User: My starting design is a 76-residue minibinder against a four helix bundle protein from Flavobacteriaceae.

Target: MTFQSSSELNTAFYKKAVEIGSLSKVISDYLRADLSVLKSNGREDTNIYFSGDIIRQSDSLAPEIMKAAQEPFSEQKHKHAETLKWLTNGLFVNCRRLEKCNSDGREFMSILNRELKKFKKLQKTWMLTI

Starting design: MTKREKRKAAIKALKKLARKKAEYGPEYSDDEPNHALYDAALDFFGGDAEMALLIFKKAMGSPEKAIEQIEKTPLN

Here is the predicted structure of the unmutated complex.
């Protein structure tokens, strides 16, 4: 991935975070409809909680990037970067958890996982600039 | 690319998926054609993930119905 300026990189990074937020919300809404149906044993599918976690984690990405951009000092930017790494790792874990989900969840998680890999590459490049 | 060219690319991805499902069965699913389809749909809908995933969801059940929806989508 190549960028002509730091501004182009920051825009691409923030934009990907917003895209992941939108993607995660739509996927979780699809999964929630299937996961809310009781299992044959009468119990709720525990994957519904992981789909909620994906929404919360992905919704935090873009705001955290914005907070880092507003910090004047590298040390404070790095604190936000650490939070972003934790969120990204959590999202990967939850994608893996939901890959075995019934319905179309596996195919949706494959798409989300690929977008998270792209985000992680942007994150690594962005970390070199702060 | 024009929106017409993006529509053509999305329909091409869907036709490829239809051929795979005809050959390997309706449950056929593989990452490469799935991701190519999502990318083409996303590009056609101008980055609208909700519309791209709607097309993707339709295509998992019936590539033909997804093609119909894209063909009916205005190009403006």
């Amino acid at each position: 991935m190549t960028f002509q300026s730091s501004s182009e990189l920051n825009t691409a990074f923030y934009k990907k975070a917003v895209e992941i937020g939108s993607l995660s919300k739509v996927i979780s809404d699809y999964l929630r409809a299937d996961l809310s149906v009781l299992k044959s044993n009468g119990r709720e599918d525990t994957n519904i909680y992981f789909s909620g976690d994906i929404i919360r984690q992905s919704d935090s990405l873009a705001p955290e990037i914005m907070k880092a951009a507003q910090e004047p000092f590298s040390e404070q930017k790095h604190k936000h970067a650490e939070t972003l790494k934790w969120l990204t790792n959590g999202l990967f874990v939850n994608c893996r958890r939901l890959e075995k989900c019934n319905s179309d969840g596996r195919e949706f998680m494959s798409i989300l996982n690929r977008e998270l890999k792209k985000f992680k590459k942007l994150q690594k490049t962005w970390m070199l600039t702060i | 690319m024009t929106k017409r060219e993006k529509r053509k690319a999305a329909i091409k991805a869907l036709k490829k998926l239809a051929r795979k499902k005809a050959e390997y069965g309706p449950e056929y699913s593989d990452d490469e054609p799935n991701h190519a389809l999502y990318d083409a749909a996303l590009d056609f809908f101008g980055g609208d993930a909700e519309m791209a995933l709607l097309i993707f969801k339709k295509a998992m059940g019936s590539p033909e119905k997804a093609i119909e929806q894209i063909e009916k989508t205005p190009l403006n």

How does the binder sit?

Reply: Its second and third helices lie against two helical stretches of the target. Binder Tyr38, Leu53 and Phe56 cover a hydrophobic patch formed by target Leu23, Val26, Ile27, Phe108 and Ile111. Around it, binder Asp31 and His35 hydrogen-bond to target Ser110, and binder Ser29 to target Glu107. Salt bridges join binder Asp39 to target Arg114 and binder Lys57 to target Asp104.

All structures and binding effects discussed here are computed, not measured. Each step is compared with the parent, the best design so far.

User: What does Asn34Thr do to the binder?

Reply: It is expected to hurt. Asn34, in helix 2, only grazes target Glu107, and threonine makes no lasting contact. Binder Ser29 and Asp31 also lose their hydrogen bonds to the target, so the branched side chain may disturb the neighbouring segment.

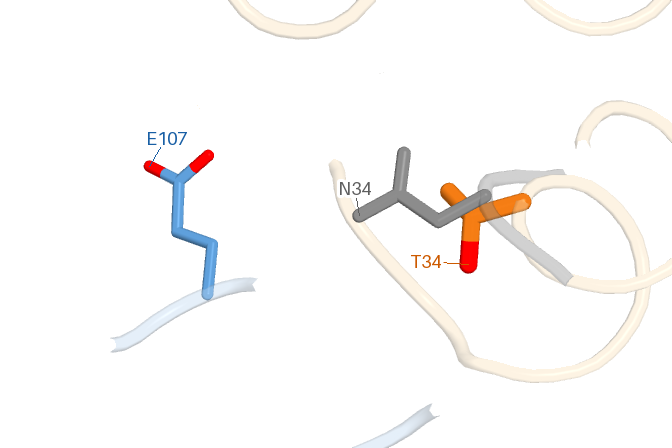
Asn34Thr beside target Glu107, with the old side chain in gray, the new one in orange and the target in blue. These views use one predicted model apiece and draw its polar contacts as dashes; the text goes by what most predictions agree on, which may be fewer bonds.

User: How about His35Gln with Ala49Leu?

Reply: This pair is expected to hurt badly. In helix 2, His35 hydrogen-bonds to target Ser110 and rests against target Ile111 and Arg114. Glutamine keeps only the Arg114 contact and bonds to target Glu115 instead. In helix 3, Leu49 reaches target Ser22 and Leu23, while binder Ser29 and Asp31 lose their hydrogen bonds. Losing the links to Ser110 may outweigh the added packing, but this step cannot separate the substitutions.

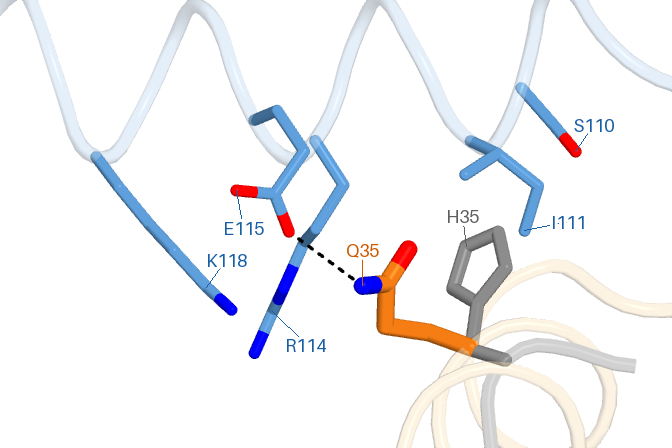
His35Gln with target Ser110, Ile111, Arg114 and Glu115.

User: And Ala49Phe with Phe56Tyr?

Reply: Together they are expected to help, and this design becomes the parent. Where alanine hardly reaches target Leu23, Phe49 lies against target Ser22, Leu23 and Val26. Tyr56, also in helix 3, preserves the ring's contacts with target Glu107, Phe108 and Ile111 and adds a hydrogen bond to target Ser110. Fuller packing, the new bond or both could account for the gain, which comes even though binder Ser29 and Asp31 lose their hydrogen bonds.

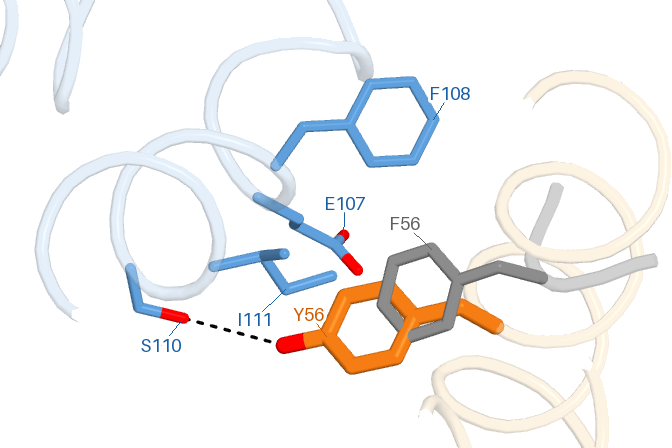
Phe56Tyr among target Glu107, Phe108, Ser110 and Ile111.

User: What happens with His35Asp and Met60Gln?

Reply: They are expected to hurt severely. In the parent, His35 contacts target Ser110 and Arg114, and Met60 in helix 3 leans on target Glu107. The variant cannot be placed reliably on the target, so its contacts are unknown. Aspartate is shorter than histidine and glutamine more polar than methionine, and either difference might matter.

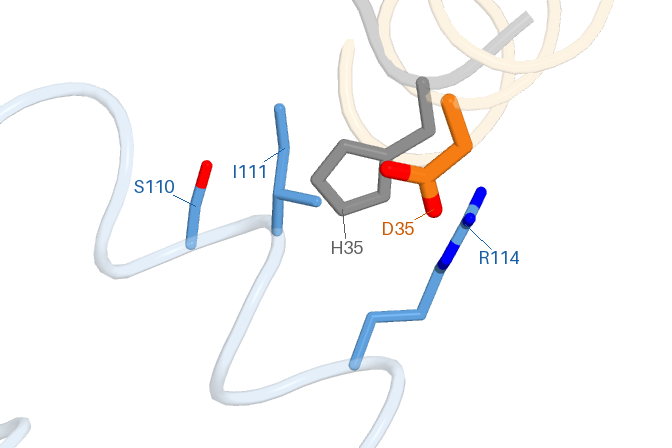
His35Asp with target Ser110, Ile111 and Arg114.

User: What about Tyr56Lys?

Reply: Little change is expected, and the parent stays. Lysine gives up the ring's contact with target Phe108 and the bond to target Ser110, but still touches target Ile111 and forms a salt bridge with target Glu107. Binder Lys21 also pairs with that glutamate, and binder Ser29 and Asp31 gain contacts. These additions plausibly offset the lost ring.

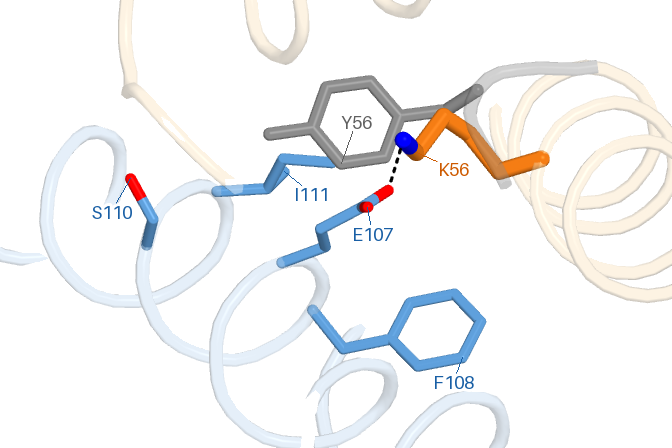
Tyr56Lys among target Glu107, Phe108, Ser110 and Ile111.

User: How does Met60Tyr fare?

Reply: It is expected to hurt a great deal. Both side chains rest against target Glu107, so the contacts do not explain the loss. A rigid ring may simply fit this spot less well than flexible methionine.

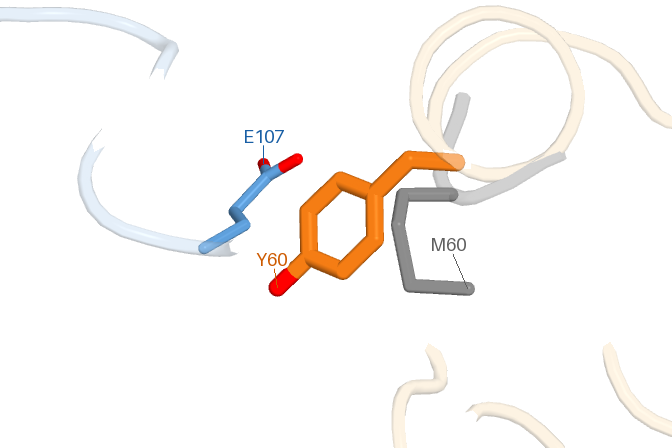
Met60Tyr beside target Glu107.

User: And Asp31Gly?

Reply: That substitution is expected to hurt. Asp31, in helix 2, only brushes target Ser110 in this parent, and glycine has no stable contact. Binder Asp39 also ends up near the like charge of target Glu115. That repulsion, or glycine's tendency to loosen a helix, could be the cause.

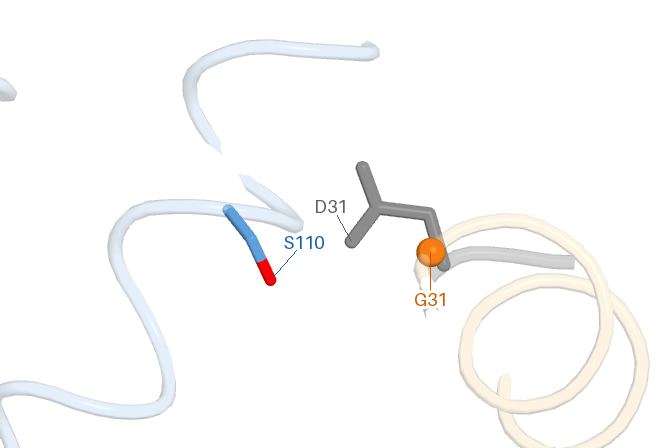
Asp31Gly beside target Ser110.

User: What does Phe49Leu do?

Reply: It is expected to make no real difference, so Phe49 remains. Leucine meets the same target residues, Ser22, Leu23 and Val26, which suggests that hydrophobic bulk serves here with or without a ring. It also points to His35Gln as the likelier problem in the earlier pairing with Ala49Leu, although the parent differs.

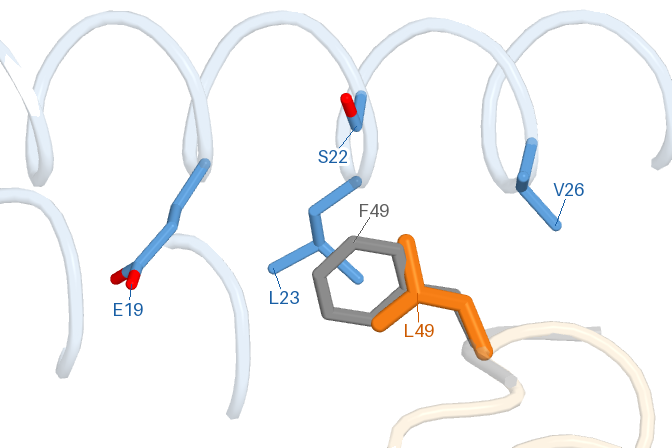
Phe49Leu with target Glu19, Ser22, Leu23 and Val26.

User: What about His35Arg together with Tyr56Phe?

Reply: The combination is expected to hurt considerably. Arg35 still hydrogen-bonds to target Ser110, but carries a positive charge against target Arg114 and close to target Lys117. Phe56 keeps the ring's packing and loses the bond to Ser110. New contacts from binder Ser29, Asp31 and Leu53 do not compensate. Repulsion is a reasonable explanation, though the missing hydroxyl may contribute.

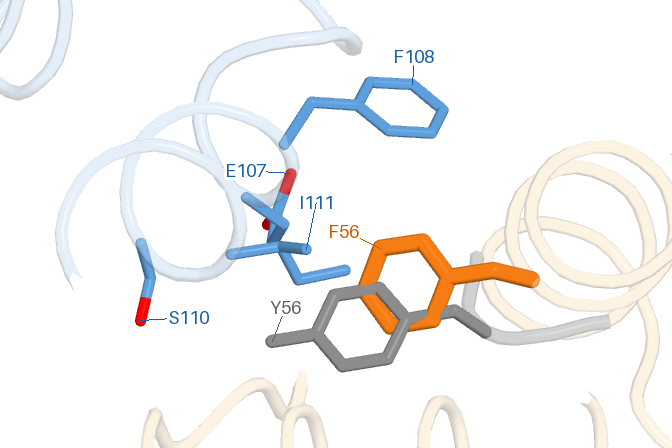
Tyr56Phe among target Glu107, Phe108, Ser110 and Ile111.

User: And Glu50Asn with Tyr56His?

Reply: These are expected to hurt badly. Position 50, in helix 3, touches target Val26 with either side chain. The smaller His56 retains target Phe108 and Ile111 but loses target Glu107 and Ser110, and binder Asp39 comes near target Glu115. The contacts change more at position 56, but an effect of Glu50Asn cannot be excluded.

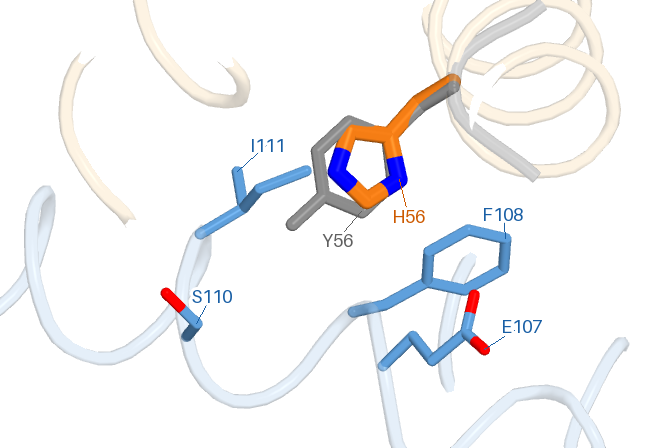
Tyr56His with target Glu107, Phe108, Ser110 and Ile111.

User: What is the prediction for Tyr38Glu?

Reply: It is expected to hurt severely. Tyr38 extends from helix 2 onto target Ile111, and with glutamate there, no dependable binding arrangement emerges. Replacing a ring with a charge beside a hydrophobic patch probably sacrifices packing and makes the side chain costly to bury.

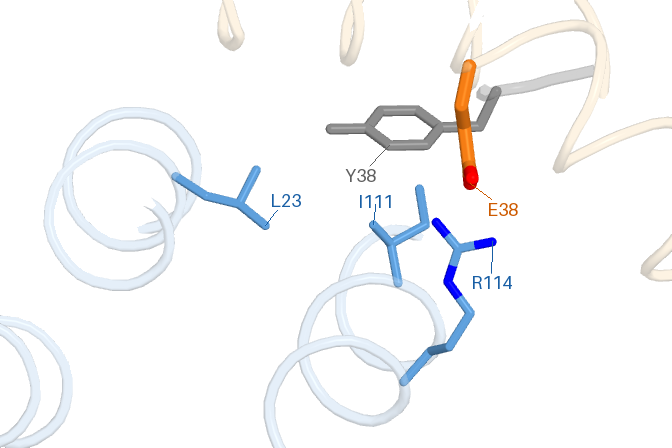
Tyr38Glu laid onto the parent's pose, with target Leu23, Ile111 and Arg114.

User: How do Lys57Ala and Met60Arg fare together?

Reply: They are expected to hurt a lot. In this parent, Lys57 in helix 3 lies along target Tyr30, Asp104 and Phe108, whereas alanine reaches only Phe108. Arg60 stays against target Glu107 and adds a salt bridge to it. The cost may come from lost packing at 57, a poor fit of arginine at 60, or both.

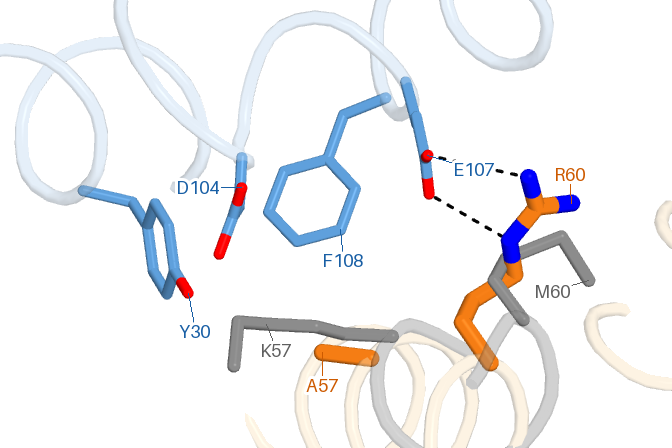
Lys57Ala and Met60Arg with target Tyr30, Asp104, Glu107 and Phe108.

User: What about Asp39Leu with Leu53Met?

Reply: This step is expected to hurt greatly. In the parent, Asp39 in helix 2 pairs with target Arg114, and Leu53 in helix 3 sits on target Val26 and Phe108. The variant's placement is too uncertain to yield contacts. Leucine cannot make that salt bridge, and methionine reshapes a central hydrophobic contact, so either could be responsible.

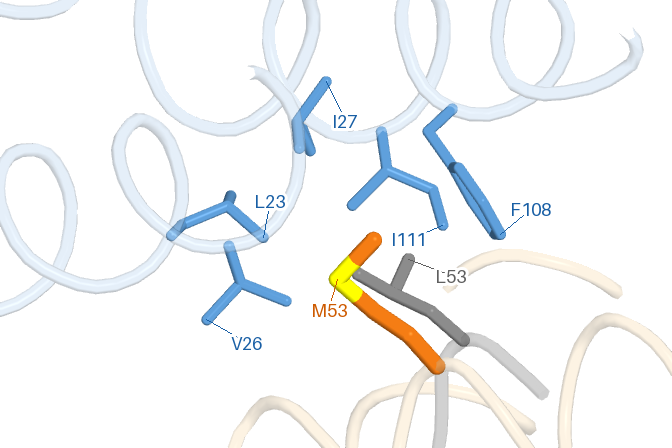
Leu53Met among target Leu23, Val26, Ile27, Phe108 and Ile111.

User: And Tyr38Trp with Lys57Asn?

Reply: The pair is expected to hurt. Trp38 keeps target Ile111, reaches target Leu23 and hydrogen-bonds to target Glu115. Asn57 holds target Tyr30 and Phe108 but loses target Asp104. Elsewhere, binder Ser29 and Asp31 regain their hydrogen bonds, while binder Phe49 leaves target Ser22. A short polar residue may suit the target's aromatic rings poorly, or tryptophan may shift the fit; the contacts do not settle which.

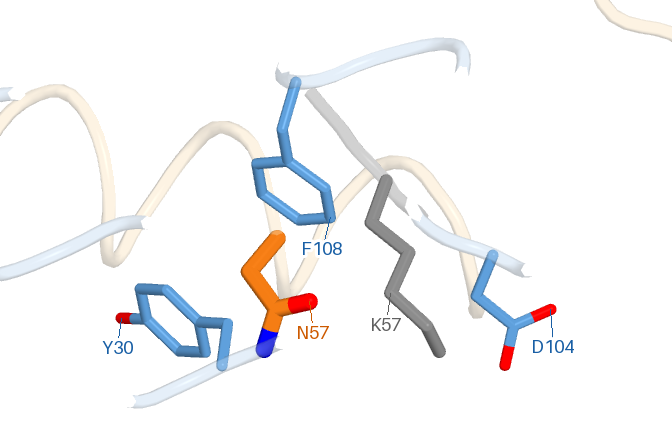
Lys57Asn with target Tyr30, Asp104 and Phe108.

User: What does Lys57Leu do?

Reply: It is expected to help, and it is carried forward into the new parent. Leucine maintains lysine's contacts with target Tyr30, Asp104 and Phe108 and adds target Glu107. Binder Asp31 also bonds to target Ser110, and binder Leu53 reaches target Leu23. The two target rings probably favor a sizeable nonpolar neighbour, which would also fit the results for the pairs containing alanine and asparagine here.

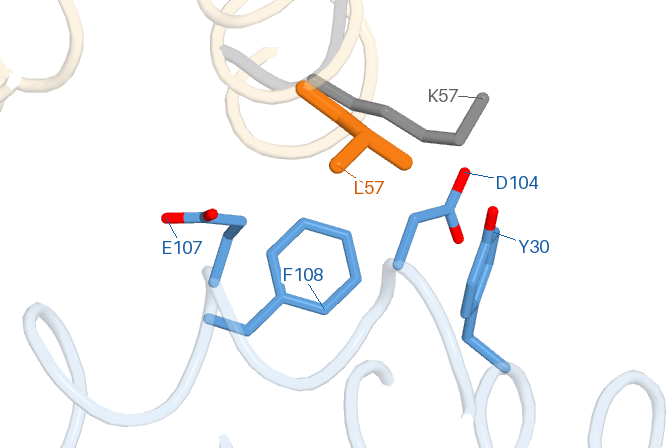
Lys57Leu with target Tyr30, Asp104, Glu107 and Phe108.

User: How about Leu54Thr?

Reply: The expected effect is about neutral, and the parent is kept. Leu54, in helix 3, only skims target Tyr30, and threonine makes no persistent contact, so there seems to be little to lose.

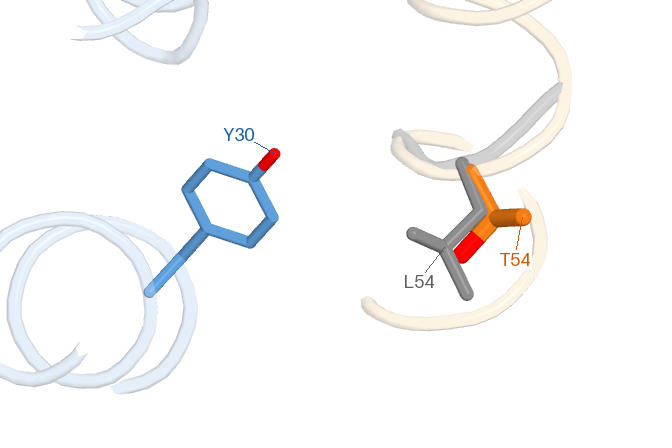
Leu54Thr beside target Tyr30.

User: And Tyr56Lys with Met60Ala?

Reply: Together they are expected to hurt badly. Like tyrosine in this parent, Lys56 touches target Ile111 and bonds to the backbone of target Glu107. It adds a salt bridge to that glutamate but loses target Phe108. Ala60 no longer reaches Glu107, and binder Asp31 loses its bond to target Ser110. Since Tyr56Lys alone is about neutral in the earlier parent, Met60Ala is the likelier cause, though lysine may behave differently beside Leu57.

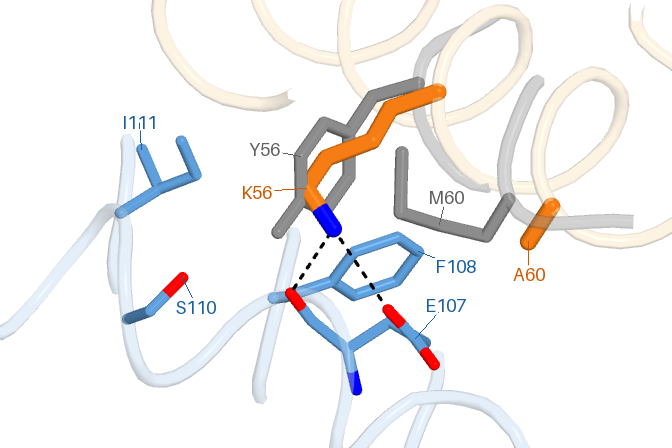
Tyr56Lys and Met60Ala with target Glu107, Phe108, Ser110 and Ile111.

User: What about Tyr56His by itself?

Reply: It is expected to hurt substantially. Histidine keeps only target Phe108, losing target Ile111 and both the packing and the backbone bond at target Glu107. Binder Leu57 also loses touch with target Asp104 and Glu107. Histidine may be too short to span a site that tyrosine and lysine can both reach across.

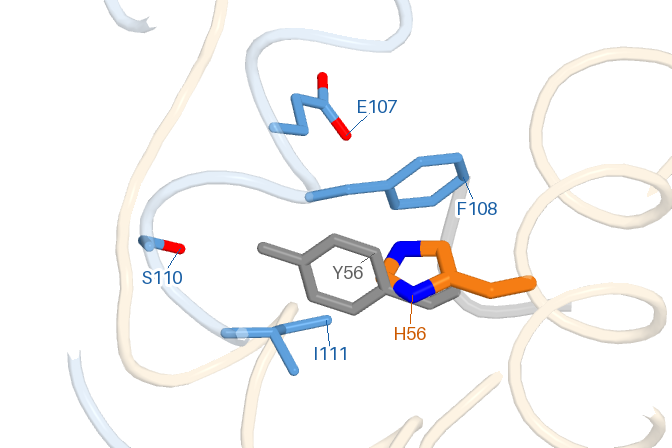
Tyr56His among target Glu107, Phe108, Ser110 and Ile111.

User: And Leu54Gln?

Reply: Predicted binding is essentially unchanged, so the parent stands. The faint contact with target Tyr30 disappears. Target Ser110 loses its bond to binder Asp31 but gains one to binder Tyr56, along with packing from binder His35. As with threonine, position 54 appears peripheral.

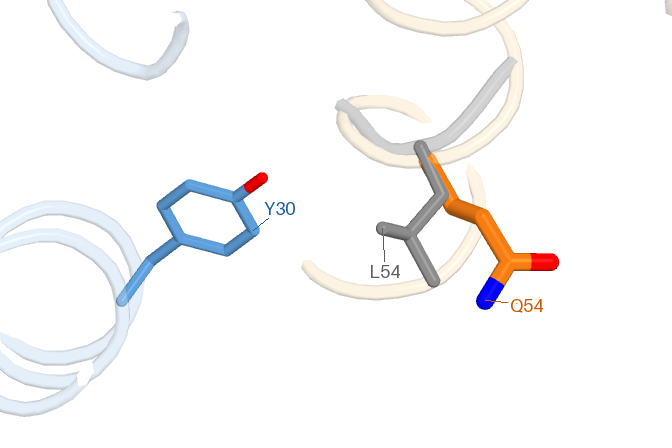
Leu54Gln beside target Tyr30.

User: Which design is best overall, and what does this target want from a binder?

Reply: The best carries Ala49Phe, Phe56Tyr and Lys57Leu. It is predicted to bind better than the starting design, and its interface is modelled with confidence.

Final design: MTKREKRKAAIKALKKLARKKAEYGPEYSDDEPNHALYDAALDFFGGDFEMALLIYLKAMGSPEKAIEQIEKTPLN

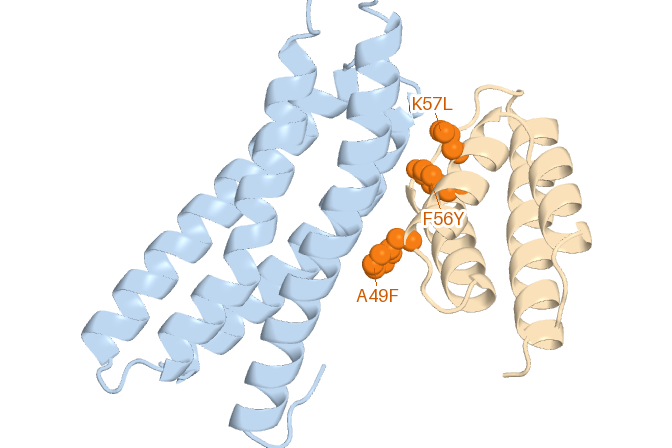
The whole final complex, with the target in pale blue, the binder in pale orange and the side chains that differ from the start as orange spheres.

The predictions favor a largely hydrophobic face on binder helix 3: phenylalanine or leucine at 49 against target Ser22 and Leu23, and leucine at 57 against target Tyr30 and Phe108. Between them, binder Leu53 covers target Leu23, Val26 and Phe108, though its individual contribution is not isolated. Position 56 appears to need a side chain that reaches both target Glu107 and Ile111, as tyrosine does, with lysine comparable in one parent. At 60, methionine against target Glu107 fares better than every variant that replaces it.

On binder helix 2, the predictions favor keeping Tyr38 on target Ile111, Asp31 and His35 bonded to target Ser110, and Asp39 paired with target Arg114. The evidence for 35 and 39 comes only from paired substitutions.

The clearest things to avoid in the binder are glutamate at 38, histidine at 56 and tyrosine at 60, followed by glycine at 31 and threonine at 34. Position 54 tolerates polar replacements. Across this interface, an added hydrogen bond or salt bridge does not guarantee better predicted binding, and both favorable steps extend nonpolar packing against the target.